# Nanobody substitutions against a phage protein

Target, a phage protein: MLTTVYLILSICNGHSCDFKGLEEFTGSKENAIQVCQIARQDYPASDDIQCYFKTEDSDGVYFDSVDGQYEIIIDKD

Starting nanobody, numbered sequentially along the chain: DVQLVESGGGLVQPGGSLRLSCAASGFTFSSYLMGWFRQAPGKEREFIGAINGSGRIRYYAISERGRFTISRDNSKNTLYLQMNSLRPEDTAVYYCAAALSSSVRVPNPDDYDYWGQGTLVTVSS

Predicted complex (target, then binder):
Amino acid sequence: MLTTVYLILSICNGHSCDFKGLEEFTGSKENAIQVCQIARQDYPASDDIQCYFKTEDSDGVYFDSVDGQYEIIIDKD
Amino acid sequence: DVQLVESGGGLVQPGGSLRLSCAASGFTFSSYLMGWFRQAPGKEREFIGAINGSGRIRYYAISERGRFTISRDNSKNTLYLQMNSLRPEDTAVYYCAAALSSSVRVPNPDDYDYWGQGTLVTVSS
């Protein structure tokens, strides 16, 4: 079963947050997570860049960090 | 003068609910990222969640999507935290905070510029 993990930069300034997809990794769950976390190390530590699972329904878009610590919810307009 | 004042804390039994409020003044409330943090005795300040200026984007650290809910009412300059299904481990002083920077690492308390004095939540039988 294939899993996609997203490497995402979030940039927040109080008014808005932009979520920019930097890379996607598809494979077994464990491999996709590992490759994403390795790729993260090539980016500056000062950026808010993390690896996420993404889901979506009619109410919003949901990002759950692969380490299980964070969830980001974006309401649909 | 920026002020953040939390209220709504108290004693609640496990499984109960509380709604915390954070009254804000001295800045344009609707323009800024707001966050909730908590601190249990002897522990570091822990990120709970945050909400952007419009309220469309919410971050959560330690709640299931349905257990804790962050909202804001920009017409009342008030930030809210609805806490349901409370557990003894939720016992802590709860703080609201405002981040004014153009680049915010949302879970990082060092990126928040203004802090309230806190409201105590005790979850006990």

All structures and binding effects were computed, and none was tested by experiment.

## 1. G53S, R58V, R105I

Evaluated G53S and R58V in CDR2 with R105I in CDR3. This mutant was predicted to bind more weakly than the parent sequence, here the starting nanobody. Originally, G53 and R58 made backbone hydrogen bonds with target G14 and I73, respectively, R58 formed a salt bridge with target D75, and R105 grazed target D48. The mutant could not be placed reliably, so its contacts offered no explanation.

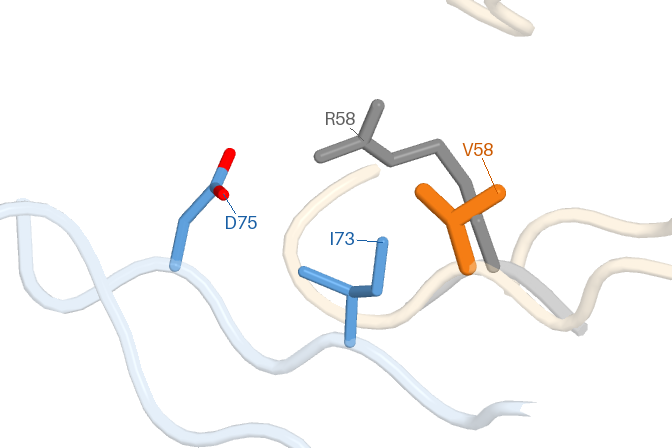
R58V near target I73 and D75, with the old side chain gray, the new one orange and target residues blue. In every panel, a dashed line is a polar contact in that particular model; the text follows the consensus of the predictions, so the two can differ.

## 2. L33Y, Y59L

In the L33Y/Y59L mutant, the modeled interaction was weakened. In CDR1, L33 had skimmed target G14, whereas Y33 lay against target C12 and C17. In CDR2, L59 kept target F19 and I72 but exchanged C12 for Y70. Either the added bulk at 33 or the missing ring at 59 may have fitted less well.

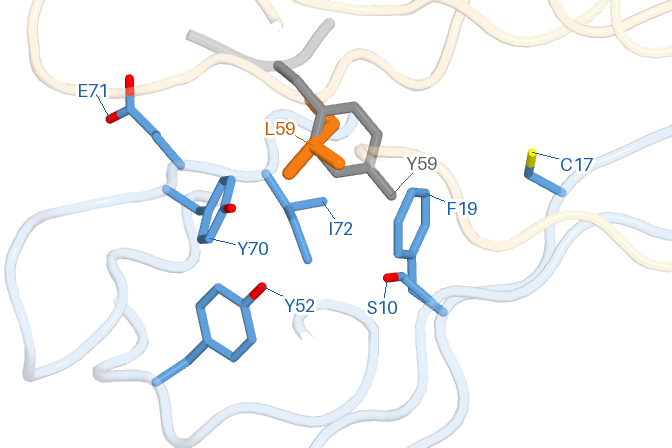
Y59L among target S10, C17, F19, Y70 and I72.

## 3. S54Q, I57V

Carrying S54Q and I57V in CDR2, the binder was expected to bind like the parent sequence. Q54 reached target H15, where serine had made no lasting contact. V57 held the same hydrophobic patch as isoleucine, target C17, F19 and I74, suggesting that the smaller side chain sufficed.

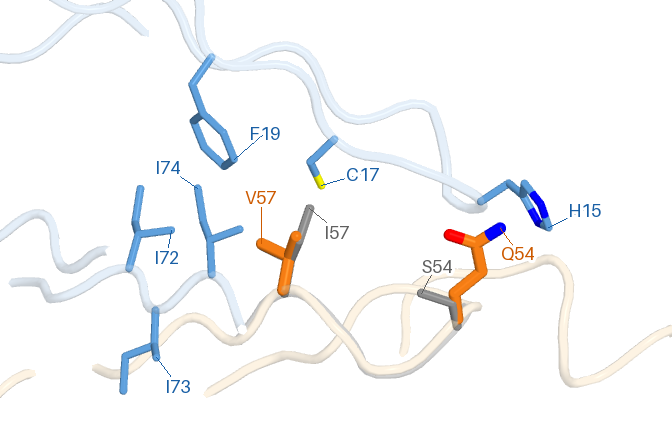
I57V and S54Q with target H15, C17, F19 and I74.

## 4. R58Y, Y59M

Together, R58Y and Y59M left predicted binding essentially as it was. Y58 lost the salt bridge to target D75 but kept the backbone bond to I73 and rested against that residue. M59 exchanged target C12 and F19 for S10 and Y70, retaining I72. New packing, including binder L33 on target C12, may have offset the losses.

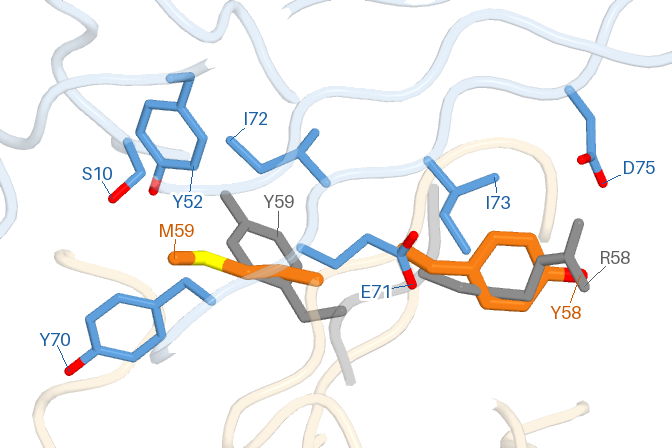
Y59M and R58Y with target S10, Y70, I72, I73 and D75.

## 5. R58K, S103R, V104I

The binder received R58K, S103R and V104I, and the computed outcome was no appreciable change. K58 lacked the salt bridge to target D75, while R103 in CDR3 gained one to target D47 and a backbone bond to C12. I104 kept its own backbone bond to target C12. The salt bridge gained may have balanced the one lost.

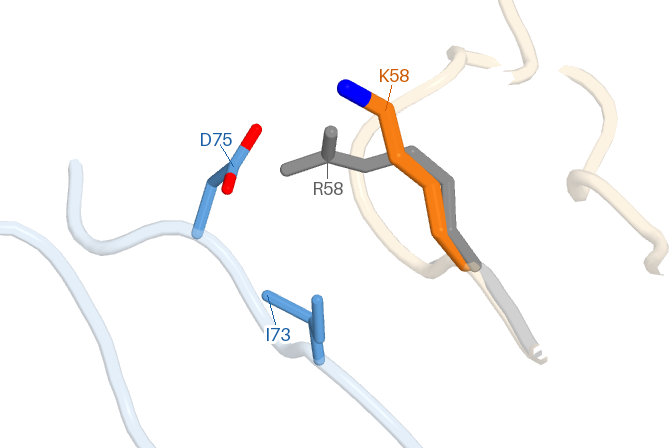
R58K beside target I73 and D75.

## 6. S31I, S54T

Evaluated S31I and S54T. This mutant was predicted to bind about as strongly as the parent sequence. I31 in CDR1 turned a glancing contact with target H15 into packing, without evident benefit. T54, like serine, formed no persistent contact.

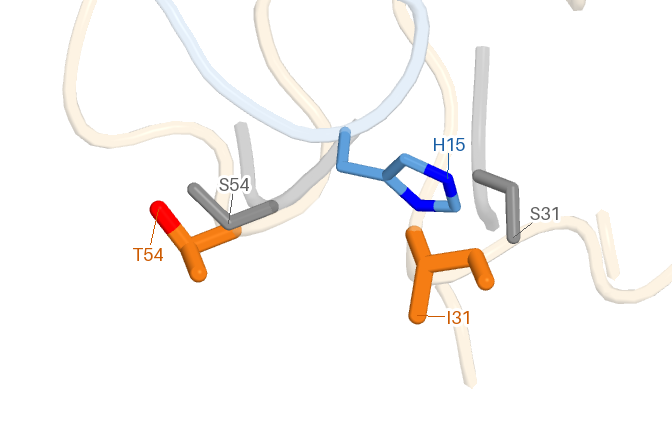
S31I and S54T near target H15.

## 7. S54I, S101F

In the S54I/S101F mutant, the modeled interaction was preserved. I54 only brushed target H15, and F101 in CDR3 stayed marginal to target N13, so neither larger side chain appeared to find a pocket. Framework I62 gained packing on target D64, while V104 lost its backbone bond to target C12.

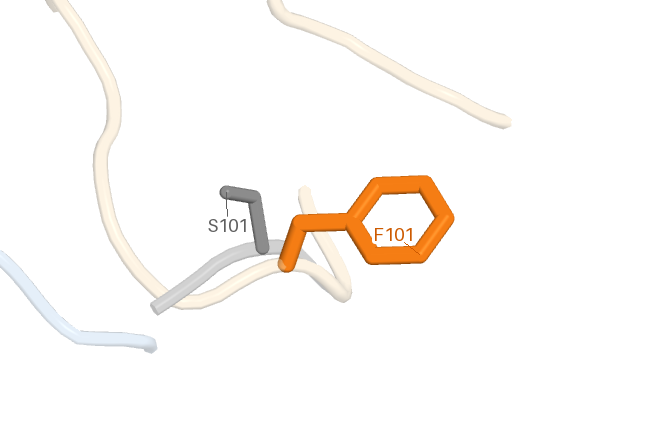
S101F, with no target residue close enough to draw.

## 8. L100G, D111S

Carrying L100G and D111S, the binder was expected to match the parent sequence. Neither CDR3 position engaged the target steadily before or after, which probably explained the tolerance. The starting nanobody remained the parent sequence.

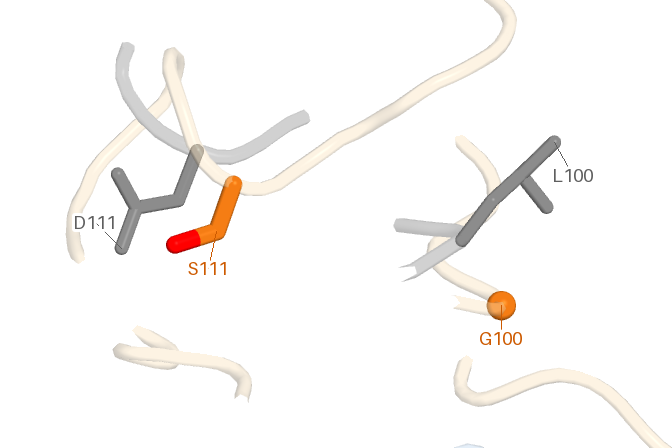
L100G and D111S, with no target residue within drawing range.

## 9. S31D, I57V

What S31D and I57V did was boost predicted binding. S31 had only skimmed target G14 and H15, whereas D31 made a backbone hydrogen bond with H15. V57 retained target C17, F19 and I74. The new bond was a plausible cause, although S31D was never tested alone. Both substitutions were carried forward.

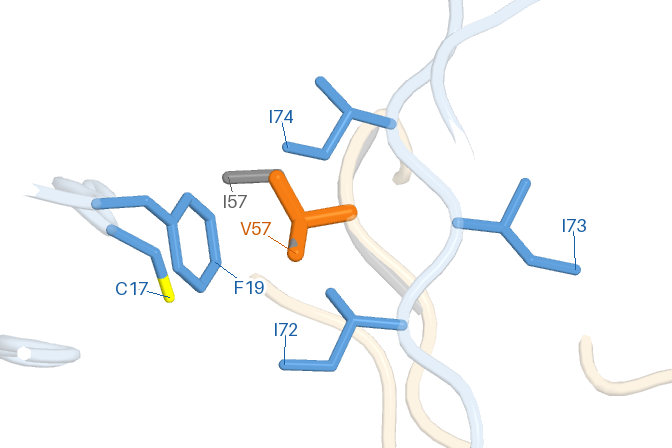
I57V against target C17, F19 and I74.

## 10. G53N, R56H

G53N and R56H were introduced into CDR2, and the computed outcome was a decline in binding. N53 contacted and hydrogen-bonded to target H15 but lost glycine's backbone bond to G14. H56 kept the backbone bond to target D75, and its packing shifted from D77 to D75. The loop may have needed glycine's conformational freedom, though either substitution could have been responsible.

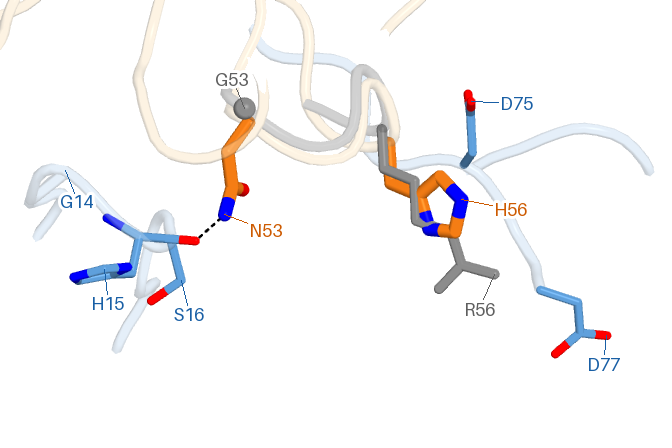
R56H and G53N with target G14, H15, D75 and D77.

## 11. Y32D, Y59N

Evaluated Y32D and Y59N. This mutant was predicted to bind less strongly than the parent sequence. Y59 had hydrogen-bonded to target S10 and covered C12, F19, Y70 and I72, but N59 merely grazed target E71 and I72. A small polar side chain probably suited this largely hydrophobic surface poorly. Position 32 in CDR1 remained peripheral, though an indirect effect was possible.

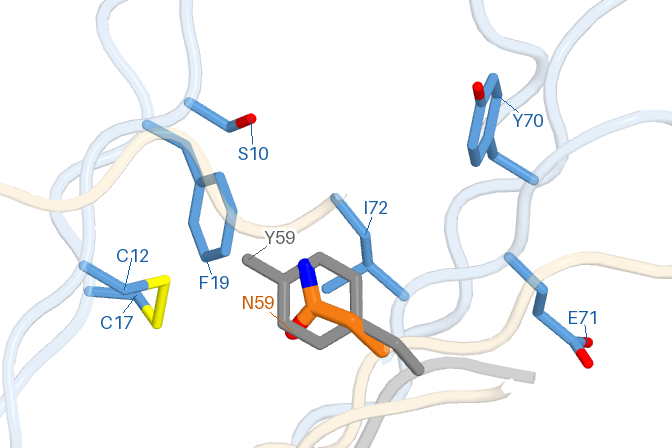
Y59N among target S10, C12, F19, Y70 and I72.

## 12. R58W, L100R

In the R58W/L100R mutant, the modeled interaction was strengthened. W58 traded the salt bridge for packing on target I73 and D75, keeping its backbone bond. R100, unlike leucine, lightly touched target N13 and G14. Binder G53 and S54 gained backbone bonds to target H15, and R56 formed a salt bridge with target D75, so the benefit may have been partly indirect. Both substitutions entered the parent sequence.

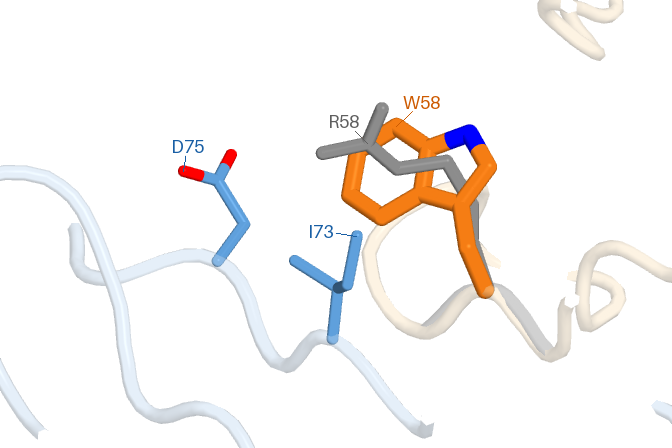
R58W beside target I73 and D75.

## 13. N52S, W58R, V104I

Carrying N52S, W58R and V104I, the binder was expected to bind better than the parent sequence. S52 in CDR2 gave up asparagine's hydrogen bond to the target H15 backbone, while neighboring S54 gained one. R58 recovered its salt bridge to target D75 as R56 lost its own. I104 extended its packing from target C12 to N13, and binder S101 gained a backbone bond to N13. A closer fit around this target loop may have helped, but no single substitution could be credited. All three were kept.

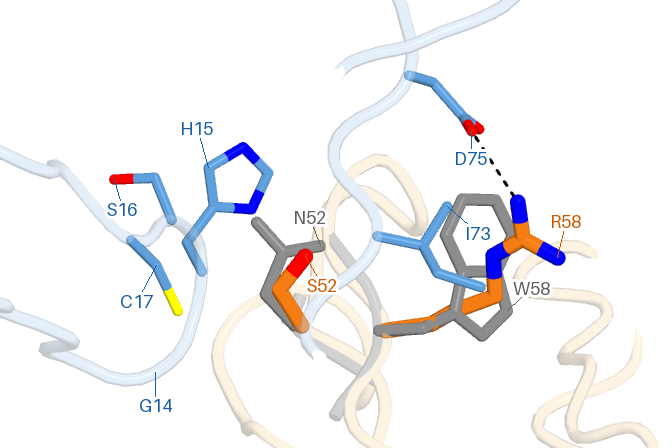
W58R and N52S with target G14, H15, S16, C17, I73 and D75.

## 14. V57I, S103R

V57I and S103R left predicted binding about where it was. The larger I57 held target C17 and F19 but lost I74. Where serine had made only faint contacts, R103 bonded to the target S46 backbone and formed a salt bridge with D47. As in mutant 5, that bridge came without a net gain.

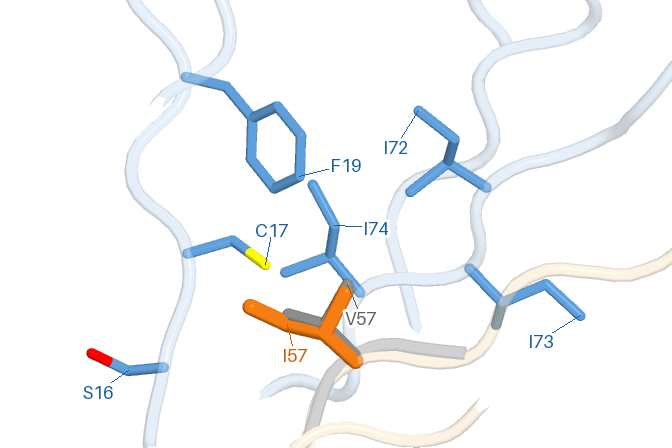
V57I near target C17, F19 and I74.

## 15. Y32H, G53Y

The binder received Y32H and G53Y, and the computed outcome was a large decline in binding. Y53 lay against target G14 and H15 but lost glycine's backbone bonds to both, and H32 lacked tyrosine's light contacts. Binder S30, D31 and L33 also lost their bonds to this loop, suggesting that bulk at 53 or altered support from 32 had displaced CDR1.

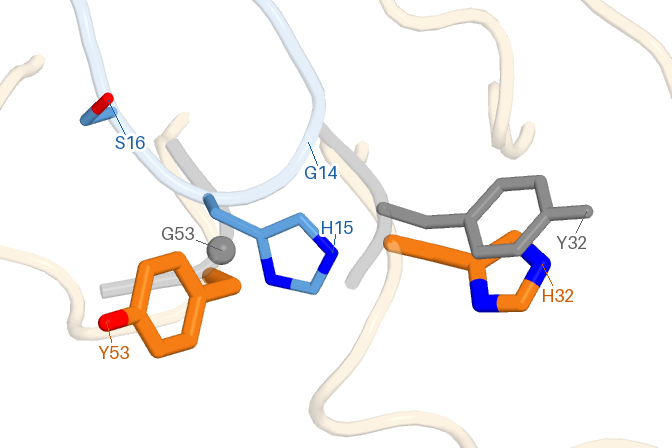
G53Y and Y32H near target G14, H15 and S16.

## 16. S54R, Y59H

Evaluated S54R and Y59H. This mutant was predicted to bind more weakly than the parent sequence. R54 kept the backbone bond to target H15 but lost serine's additional hydrogen bond and packing. H59 gained a hydrogen bond to target Y70 but no longer covered C12. Binder S30 also released target H15, so a looser hold on that loop may have contributed.

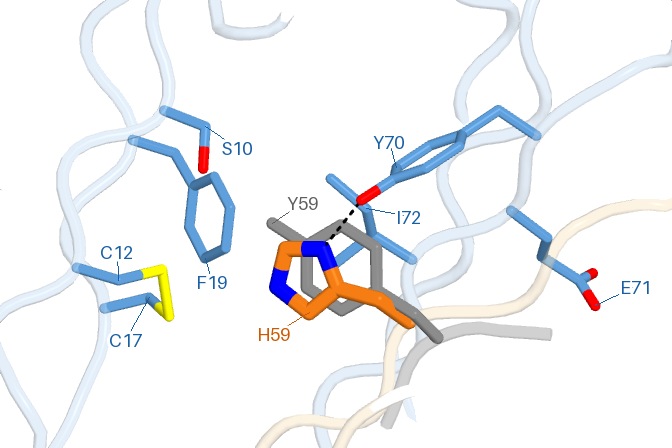
Y59H among target C12, F19, Y70 and I72.

## 17. Y32N, S54G

In the Y32N/S54G mutant, the modeled interaction was greatly weakened. Without serine's side chain, G54 retained only its backbone bond to target H15. N32 just grazed target G14, and binder S101 lost its bond to target N13. These losses seemed modest for so large a drop, and Y32 may also have helped shape the binder's loops.

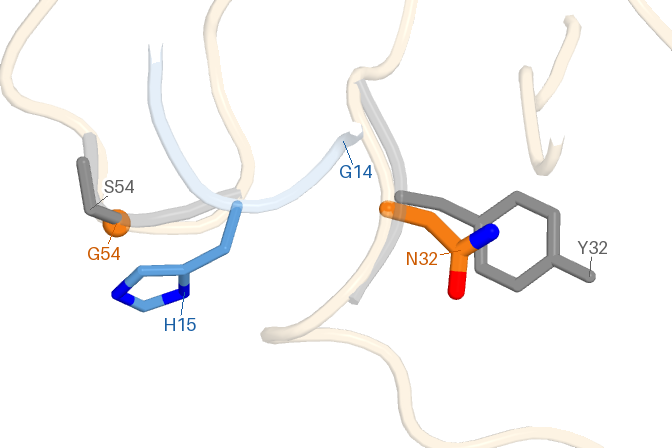
S54G and Y32N near target G14 and H15.

## Final design and target preferences

Mutant 13 was the best design, with far better predicted binding than the start and a confidently modeled interface. It carried S31D, N52S, I57V, L100R and V104I.

Final sequence: DVQLVESGGGLVQPGGSLRLSCAASGFTFSDYLMGWFRQAPGKEREFIGAISGSGRVRYYAISERGRFTISRDNSKNTLYLQMNSLRPEDTAVYYCAAARSSSIRVPNPDDYDYWGQGTLVTVSS

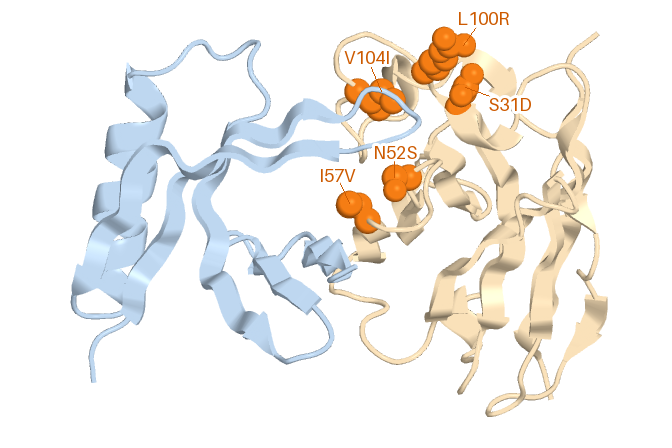
The final complex, with the target pale blue, the binder pale orange and side chains that differ from the start as orange spheres.

The predictions favored backbone hydrogen bonding at two sites. Binder R56, R58 and Y60 paired with the target strand at D75, I73 and E71. Binder D31, L33, G53, S54, S101 and I104 held the target stretch from C12 to H15, where every improved mutant gained hydrogen bonds.

Near that stretch, the models favored small residues: glycine at 53 and, in the final context, serines at 52 and 54. The hydrophobic target surface suited valine or isoleucine at 57 and 104, and tyrosine at 59, where methionine was tolerated alongside R58Y. Arginine at 58 complemented target D75, although mutants with aromatic residues or lysine there fared acceptably without that salt bridge.

The predictions disfavored mutants that replaced G53 or Y32, put leucine, asparagine or histidine at 59, or removed S54 once it had engaged target H15. Because substitutions always came in combination, each of these preferences remained an inference.